Mutating a nanobody against a DUF4412 protein

The surface this nanobody covers is largely hydrophobic. Strands present valines and methionines beside a serine, helices add alanines, an isoleucine, a leucine and more methionines, and loops bring aromatic and charged side chains. It belongs to a DUF4412 domain-containing protein from Pseudidiomarina. Every structure and outcome here is computed, not measured.

The target, possibly one domain of the full protein: MLMKKLILSALALCCSNLAWADGSATIMSGGTTSKVEFAEGKYLRMEAPESGGYMLMRDDKLYSVVSEGGAVMVVDIAAAMRAMGSAGQQESFWDDDIAEVKSFYKTGESETVAGITGEVYKLETLNQNGNAQTSILVLTEHETVVELSEAMYHMSQTLVSAAGEETPQSLAAMYNNVIAHGMGILRQGDEFELVSVTDTAPEADRFRLPAEPMQIPVNR

The starting nanobody: QVQLVESGGGLVQAGGSLRLSCAASGFPFLVWRMEWYRQAPGKEREGVASLMNFGHGTRYADSVKGRFTISRDNAKNTVYLQMNSLKPEDTAVYYCNVLALSPTNGFQDYWGQGTQVTVSA

Predicted starting complex, target first:
Amino acid sequence: MLMKKLILSALALCCSNLAWADGSATIMSGGTTSKVEFAEGKYLRMEAPESGGYMLMRDDKLYSVVSEGGAVMVVDIAAAMRAMGSAGQQESFWDDDIAEVKSFYKTGESETVAGITGEVYKLETLNQNGNAQTSILVLTEHETVVELSEAMYHMSQTLVSAAGEETPQSLAAMYNNVIAHGMGILRQGDEFELVSVTDTAPEADRFRLPAEPMQIPVNR
Amino acid sequence: QVQLVESGGGLVQAGGSLRLSCAASGFPFLVWRMEWYRQAPGKEREGVASLMNFGHGTRYADSVKGRFTISRDNAKNTVYLQMNSLKPEDTAVYYCNVLALSPTNGFQDYWGQGTQVTVSA
């Protein structure tokens, strides 16, 4: 009885862990619609129509892939940030306007985004000027949306690490209030909105590098 | 070689709008960051808006937040600055700056010649 219970429990956990919600999505961010493909919480391909290419996360690394005049260029983002720092470029990855998280709570309201009903939360913060700010988040436990959010969190964390910066309060708040609780984001204020999502797994070669990363010249 | 040409400046009354454009030529391989700067007479040049190519990233000077929007049309290799609710203190020469990766020289800054914006009271 005891041995059979332990085996069944282990199999149930393995089955849960093997049920990854791979998929694709269209998101609205910064006024721009982008297609995103994701798998296993750590592979992400995000098309960037403004740049004419895409970003690819794999193996805890982030790449920019650009096509120009029929040539494909792959840039390791961490290597590029190091080269940019050597050239005297000092700007941080991004200004994080959040100085302090004051509260995060469920409002009791619901909102449907992309055909998925989520719960409405408020994030209350102080900005760097000491002014109070309120952000609306619509969150869900929908498995495919959770995996999308985990992949995007991992991408953001990879960027921050590549820049050699401390974790921004906004990224820490996303982890502490959303990701660590098994939730995904349907909408965040006017900054992010899920447009569509499907759980059709992308083909594995969508996450392969199309070329070797270019060598970035060192300034002398 | 890469050249940047700003356009869309002019004279406008306070409260009005203008859209600046910065057209790039000379085949940059990877544009990393695009920025708008401005310089009023007798003042130092200051950053106005910034756009990163590889993800989330616009940044604005506090004086223009909520009024100005930077954007890019990659198909036209063009950067825009939409300026709304213009004020006389926005009067300046506006410069486009592009940080791009050169295969032979690494990261290089490229500057336009500037376009004049004048906001009358």

Numbering runs sequentially along each chain, with no antibody scheme. In the starting model, CDR1 rests F29 and L30 on the target's strands and W32 on a helix. CDR2 sets F54 among hydrophobic residues, CDR3 contributes L101 and F107, and the binder's R33 and R59 form salt bridges with the target's E91. Each round mutates the best design so far and is compared with it.

Does G55Q/L101I/G106S make this nanobody a weaker binder? Yes, it is predicted to be weaker. Beforehand, L101 in CDR3 lies against the target's V75, M214 and I216, G106 grazes the target's P217, and G55 in CDR2 has no lasting partner. The variant cannot be placed reliably on the target. Isoleucine branches closer to the backbone than leucine and may fit less well, but either glycine replacement could also be responsible. We keep the starting design.

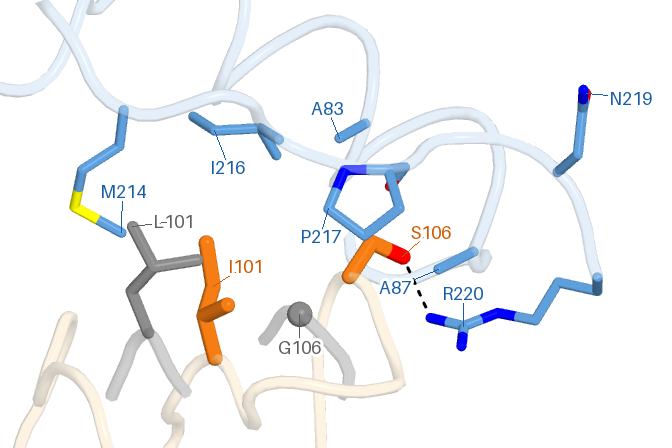
L101I and G106S, with old side chains in gray and new ones in orange, near the target's M214, I216 and P217 in blue. Only one of the repeated predictions is pictured each time, with dashes for its possible hydrogen bonds; the text follows the consensus of the predictions, so the two can differ.

What is the expected outcome of L30Y? Probably improved binding. Leucine at this CDR1 position touches only the target's V75. Tyrosine keeps that contact, extends to the target's S64 and V66, and hydrogen-bonds to S64. A ring tipped with a hydroxyl seems well suited to valines lying beside a serine. Elsewhere, the binder's H56, R59 and P103 gain contacts with the target's F93, S92 and M214, respectively. L30Y is carried forward.

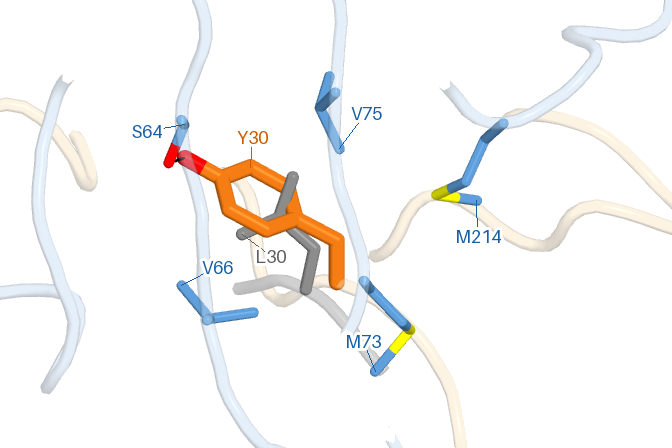
L30Y with the target's S64, V66, M73 and V75.

Would Y30K hurt the nanobody's grip? Yes, predicted binding is far weaker. The tyrosine that bonds to the target's S64 and covers its V66 and V75 is gone, and no dependable bound arrangement emerges. A flexible, charged lysine is plausibly a poor partner for this mostly nonpolar patch. Tyrosine stays.

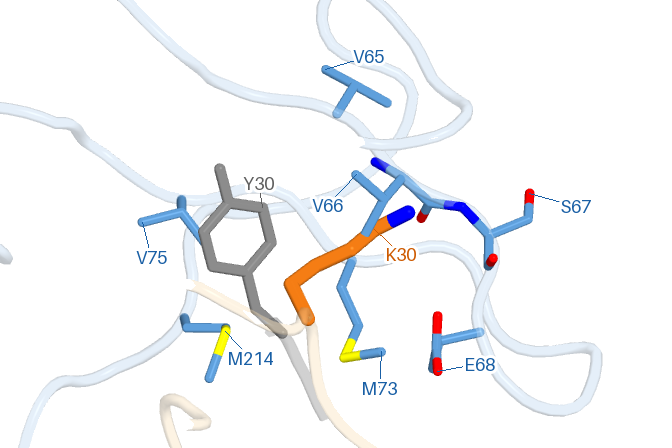
Y30K laid onto the earlier design's pose, near the target's V66, M73 and V75.

Does P28S leave binding increased, decreased or unchanged? Increased, by the prediction. This CDR1 proline only brushes the target's E68 and M73, and serine makes no consistent contact, while the binder's H56 loses its packing against the target's F93. The contacts do not explain the gain, though removing proline's backbone constraint might let the loop settle better. P28S joins L30Y.

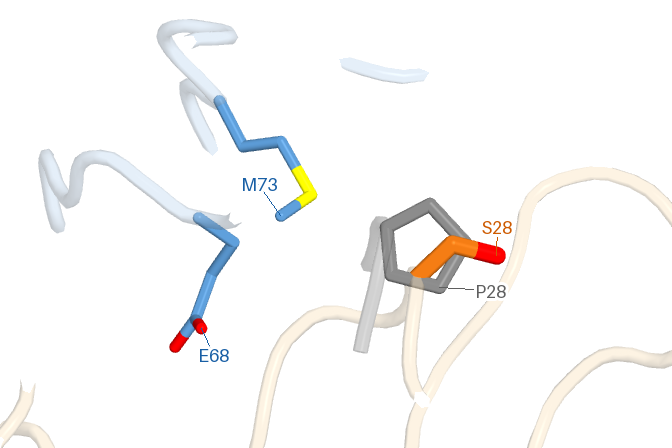
P28S with the target's E68 and M73.

If we pass over Y30K now that S28 is in place, do we miss a better binder? No, predicted binding again falls steeply. Tyrosine still engages the target's S64, V66 and V75, whereas the lysine variant has no trustworthy placement. The nearby serine does not appear to make lysine any more acceptable, and the best design so far keeps Y30.

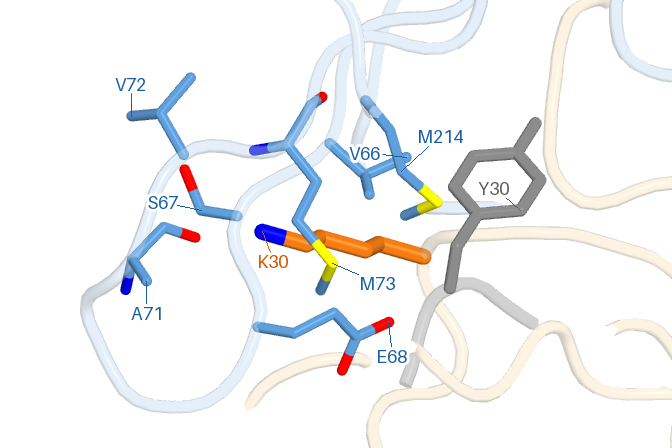
Y30K superimposed on the earlier design's pose, near the target's V66, E68 and M73.

With F54L/S102F/G106V, which way does modelled binding move? Sharply downward. F54 in CDR2 contacts the target's M55, I77, F93 and L159, and the smaller leucine no longer reaches L159. In CDR3, F102 merely skims the target's M214, as serine did, and V106 loses glycine's faint touch on the target's P217. The binder's L101 also slips off the target's I216, though some contacts appear elsewhere. Poorer filling at position 54 is a reasonable suspect, but these mutations cannot be separated. None is kept.

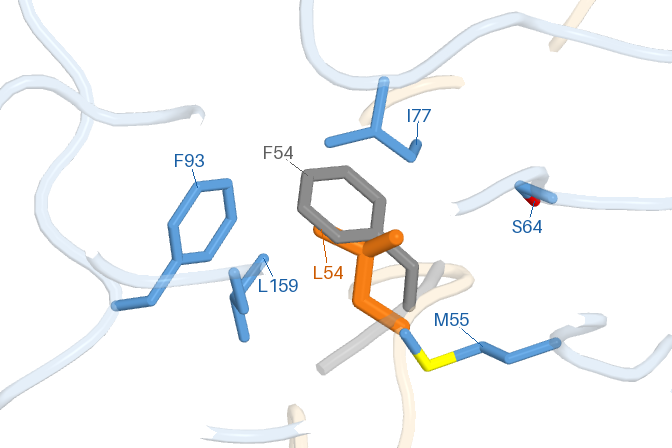
F54L among the target's M55, I77, F93 and L159.

Does G106Q make the nanobody a weaker binder? No, predicted binding is about the same. Glycine lightly touches the target's P217, and glutamine lightly touches its R220. The binder's N53 and N105 gain hydrogen bonds while its R59, L101 and P103 lose some packing, perhaps an even trade. There seems to be room for a side chain here but little reward, so G106 remains.

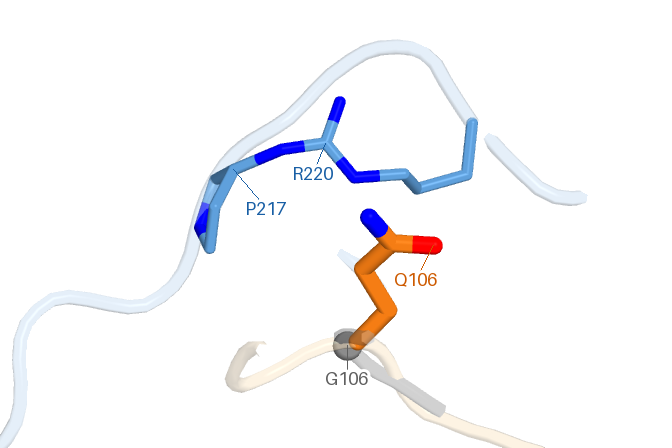
G106Q with the target's P217 and R220.

What should we expect from N53H/P103L/G106V? Probably much diminished binding. N53 in CDR2 hydrogen-bonds to the target's S51 and, through the backbone, to its S64. Histidine has a backbone bond to S51 and leans on the target's S51 and V66, but the S64 link disappears. In CDR3, P103 rests on the target's M214, whereas neither L103 nor V106 finds a steady partner. The lost bond, the lost proline contact or an altered loop shape could each contribute. The set is discarded.

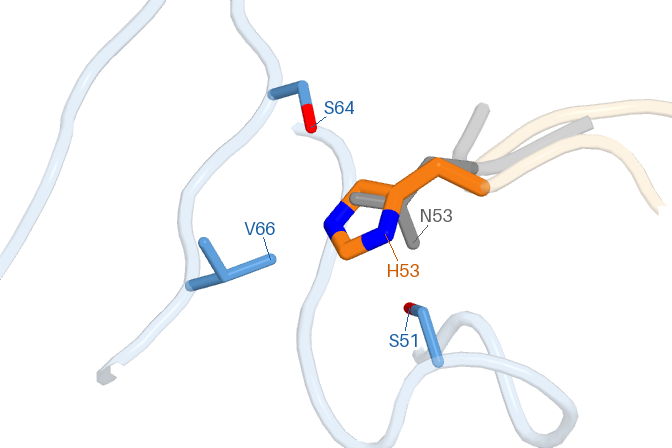
N53H with the target's S51, S64 and V66.

Would F107W loosen the grip? No, binding is expected to hold about steady. This CDR3 phenylalanine lies on A80 and M84 of the target's helix. Tryptophan also covers the target's A83, hydrogen-bonds to the backbone of A80 and adds a backbone bond to the target's N219, while the binder's R59 leaves the target's D95. The larger ring is accommodated, yet added contacts need not mean a better design. F107 stays.

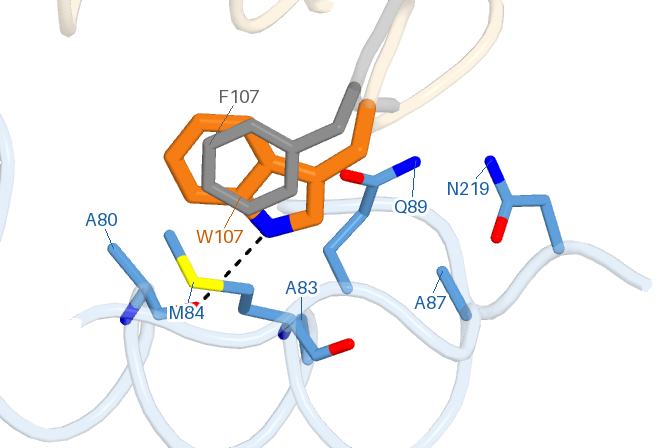
F107W with the target's A80, A83, M84 and N219.

Is binding increased, decreased or unchanged by G55D/A100V/T104E? Computed binding is increased. D55 in CDR2 skims the target's M55 and L159, as glycine did, and now its F93 too. In CDR3, position 100 has no stable contact before or after, and position 104 still just grazes the target's P217. The binder even loses the salt bridge from R33 to the target's E91, and some packing by its own L51 and M52. The contacts offer no explanation, and no single mutation can take the credit. All three are carried forward.

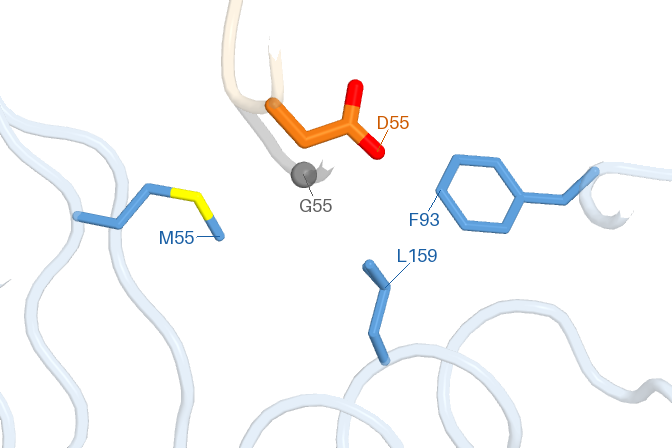
G55D with the target's M55, F93 and L159.

Suppose we leave F54S/P103L/F107L out: have we missed a better binder? No, predicted binding declines greatly. Beforehand, the binder's F54 meets the target's I77, M81, F93 and L159, P103 meets the target's M214, and F107 covers the target's A80, A83 and M84. With all three rings removed, the variant finds no convincing position. Losing that much nonpolar packing is a likely cause, though each mutation's share is unknown. The best design so far stands.

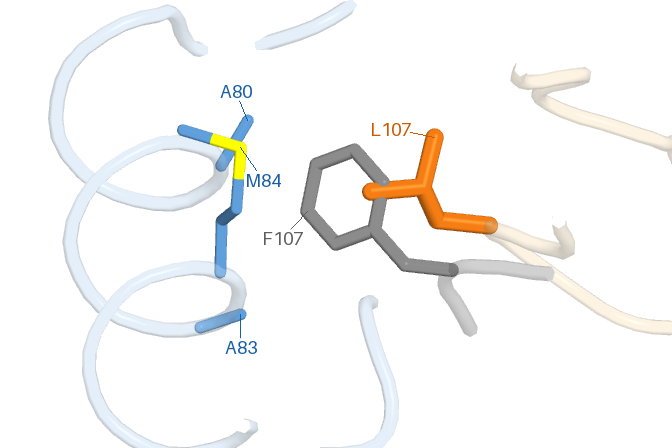
F107L laid onto the earlier design's pose, with the target's A80, A83 and M84.

For Y30N/F54I/F107M, what is the direction of any change? Downward, and predicted binding falls a long way. N30 touches only the target's M73, giving up tyrosine's hold on S64, V66 and V75. I54 keeps the target's I77 and F93 but loses M81 and L159. M107 still covers the helix but lacks the backbone bond to the target's R220, and the binder's W32 trades some helix contacts for strand contacts. These nonaromatic replacements probably fill the surface less well as a group, and none is kept.

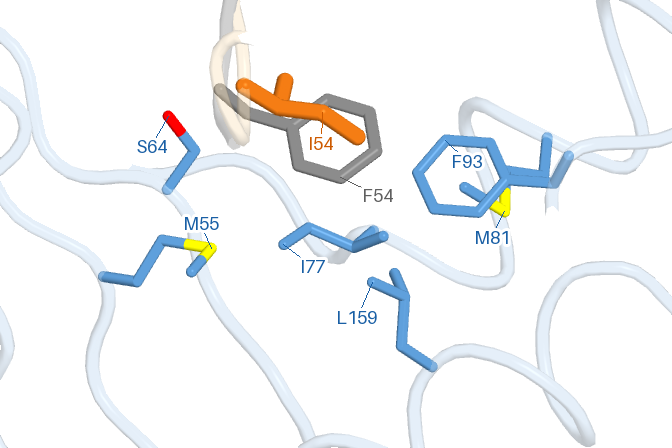
F54I among the target's I77, M81, F93 and L159.

Does Y30L, a return to the starting residue, make a weaker binder? Yes, a far weaker one in the prediction. Leucine retains the target's V66 and V75 but loses M73 and both the packing and the hydrogen bond at S64. The binder's W32 also exchanges the target's M81 for V75. Hydrophobic contact with the valines alone appears insufficient, so Y30 is retained.

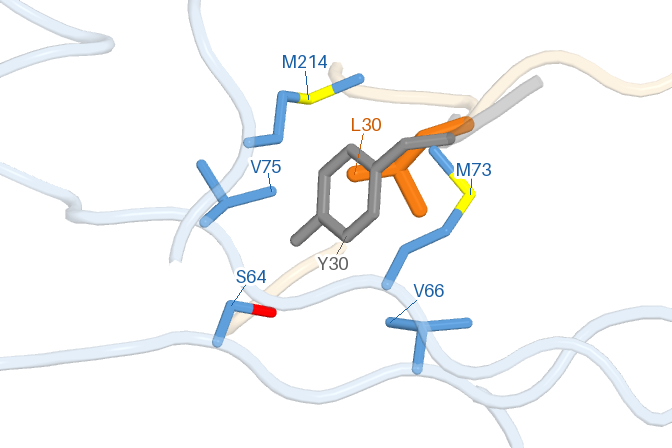
Y30L with the target's S64, V66, M73 and V75.

What outcome is expected for Y30I? Probably diminished binding. Isoleucine contacts the target's V66 and M73 but misses S64 and V75. The binder's W32 again swaps the target's M81 for V75, and new contacts from the binder's R33 and D55 do not make up the difference. Like leucine, isoleucine lacks tyrosine's reach and hydroxyl, which may account for the decline, although the contacts do not settle why it costs less. Tyrosine stays.

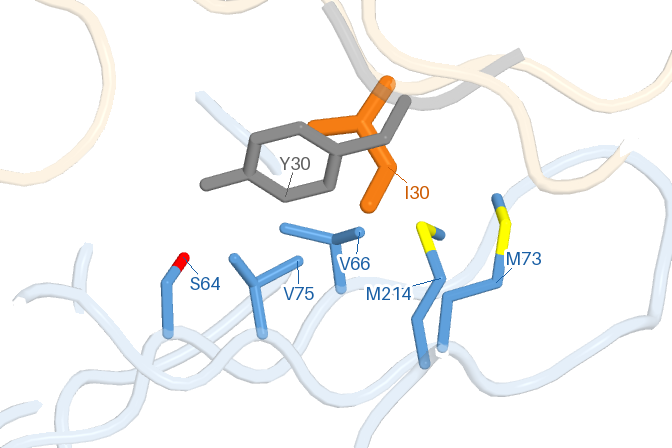
Y30I with the target's S64, V66, M73 and V75.

Would Q108D hurt the hold on the target? No, modelled binding stays about level. This CDR3 glutamine has only a glancing contact with the target's R220, and aspartate forms no lasting interaction despite its complementary charge. The binder's N53 and N74 pick up packing on the target's S51 and G52, with no clear benefit. The mutation is left behind.

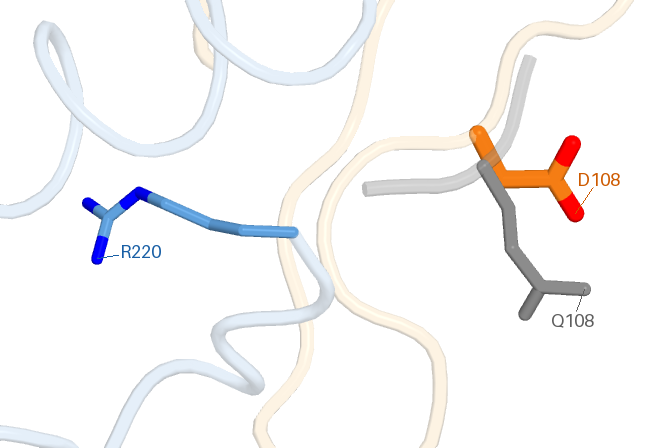
Q108D with the target's R220.

The best design overall carries P28S/L30Y/G55D/A100V/T104E. It is predicted to bind far better than the start, and its interface is modelled with confidence.

Its sequence: QVQLVESGGGLVQAGGSLRLSCAASGFSFYVWRMEWYRQAPGKEREGVASLMNFDHGTRYADSVKGRFTISRDNAKNTVYLQMNSLKPEDTAVYYCNVLVLSPENGFQDYWGQGTQVTVSA

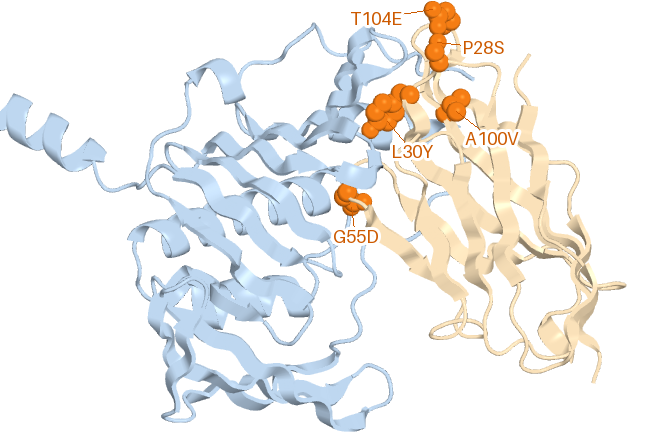
The final complex, with the target pale blue, the binder pale orange and side chains that differ from the start as orange spheres.

What, then, does this target want? The predictions favor aromatic side chains spread across its hydrophobic surface. The clearest case is tyrosine at binder position 30, which covers the target's V66, M73 and V75 while hydrogen-bonding to S64. They also favor keeping F54 against the target's I77, M81, F93 and L159, and phenylalanine or tryptophan at 107 against its helix, although nonaromatic residues at these positions appear only alongside other mutations. The binder's W32 on the helix, R59 on the backbone of the target's S92 and F93, and L101 and P103 on the target's M214 support the interface, but none is tested alone.

The predictions also favor serine at binder position 28 and the combination of D55, V100 and E104, for reasons the contacts leave open. They give no clear reward for glutamine at 106 or aspartate at 108. They argue against lysine, leucine or isoleucine at 30, and against combinations that strip the rings from the binder's F54, P103 or F107.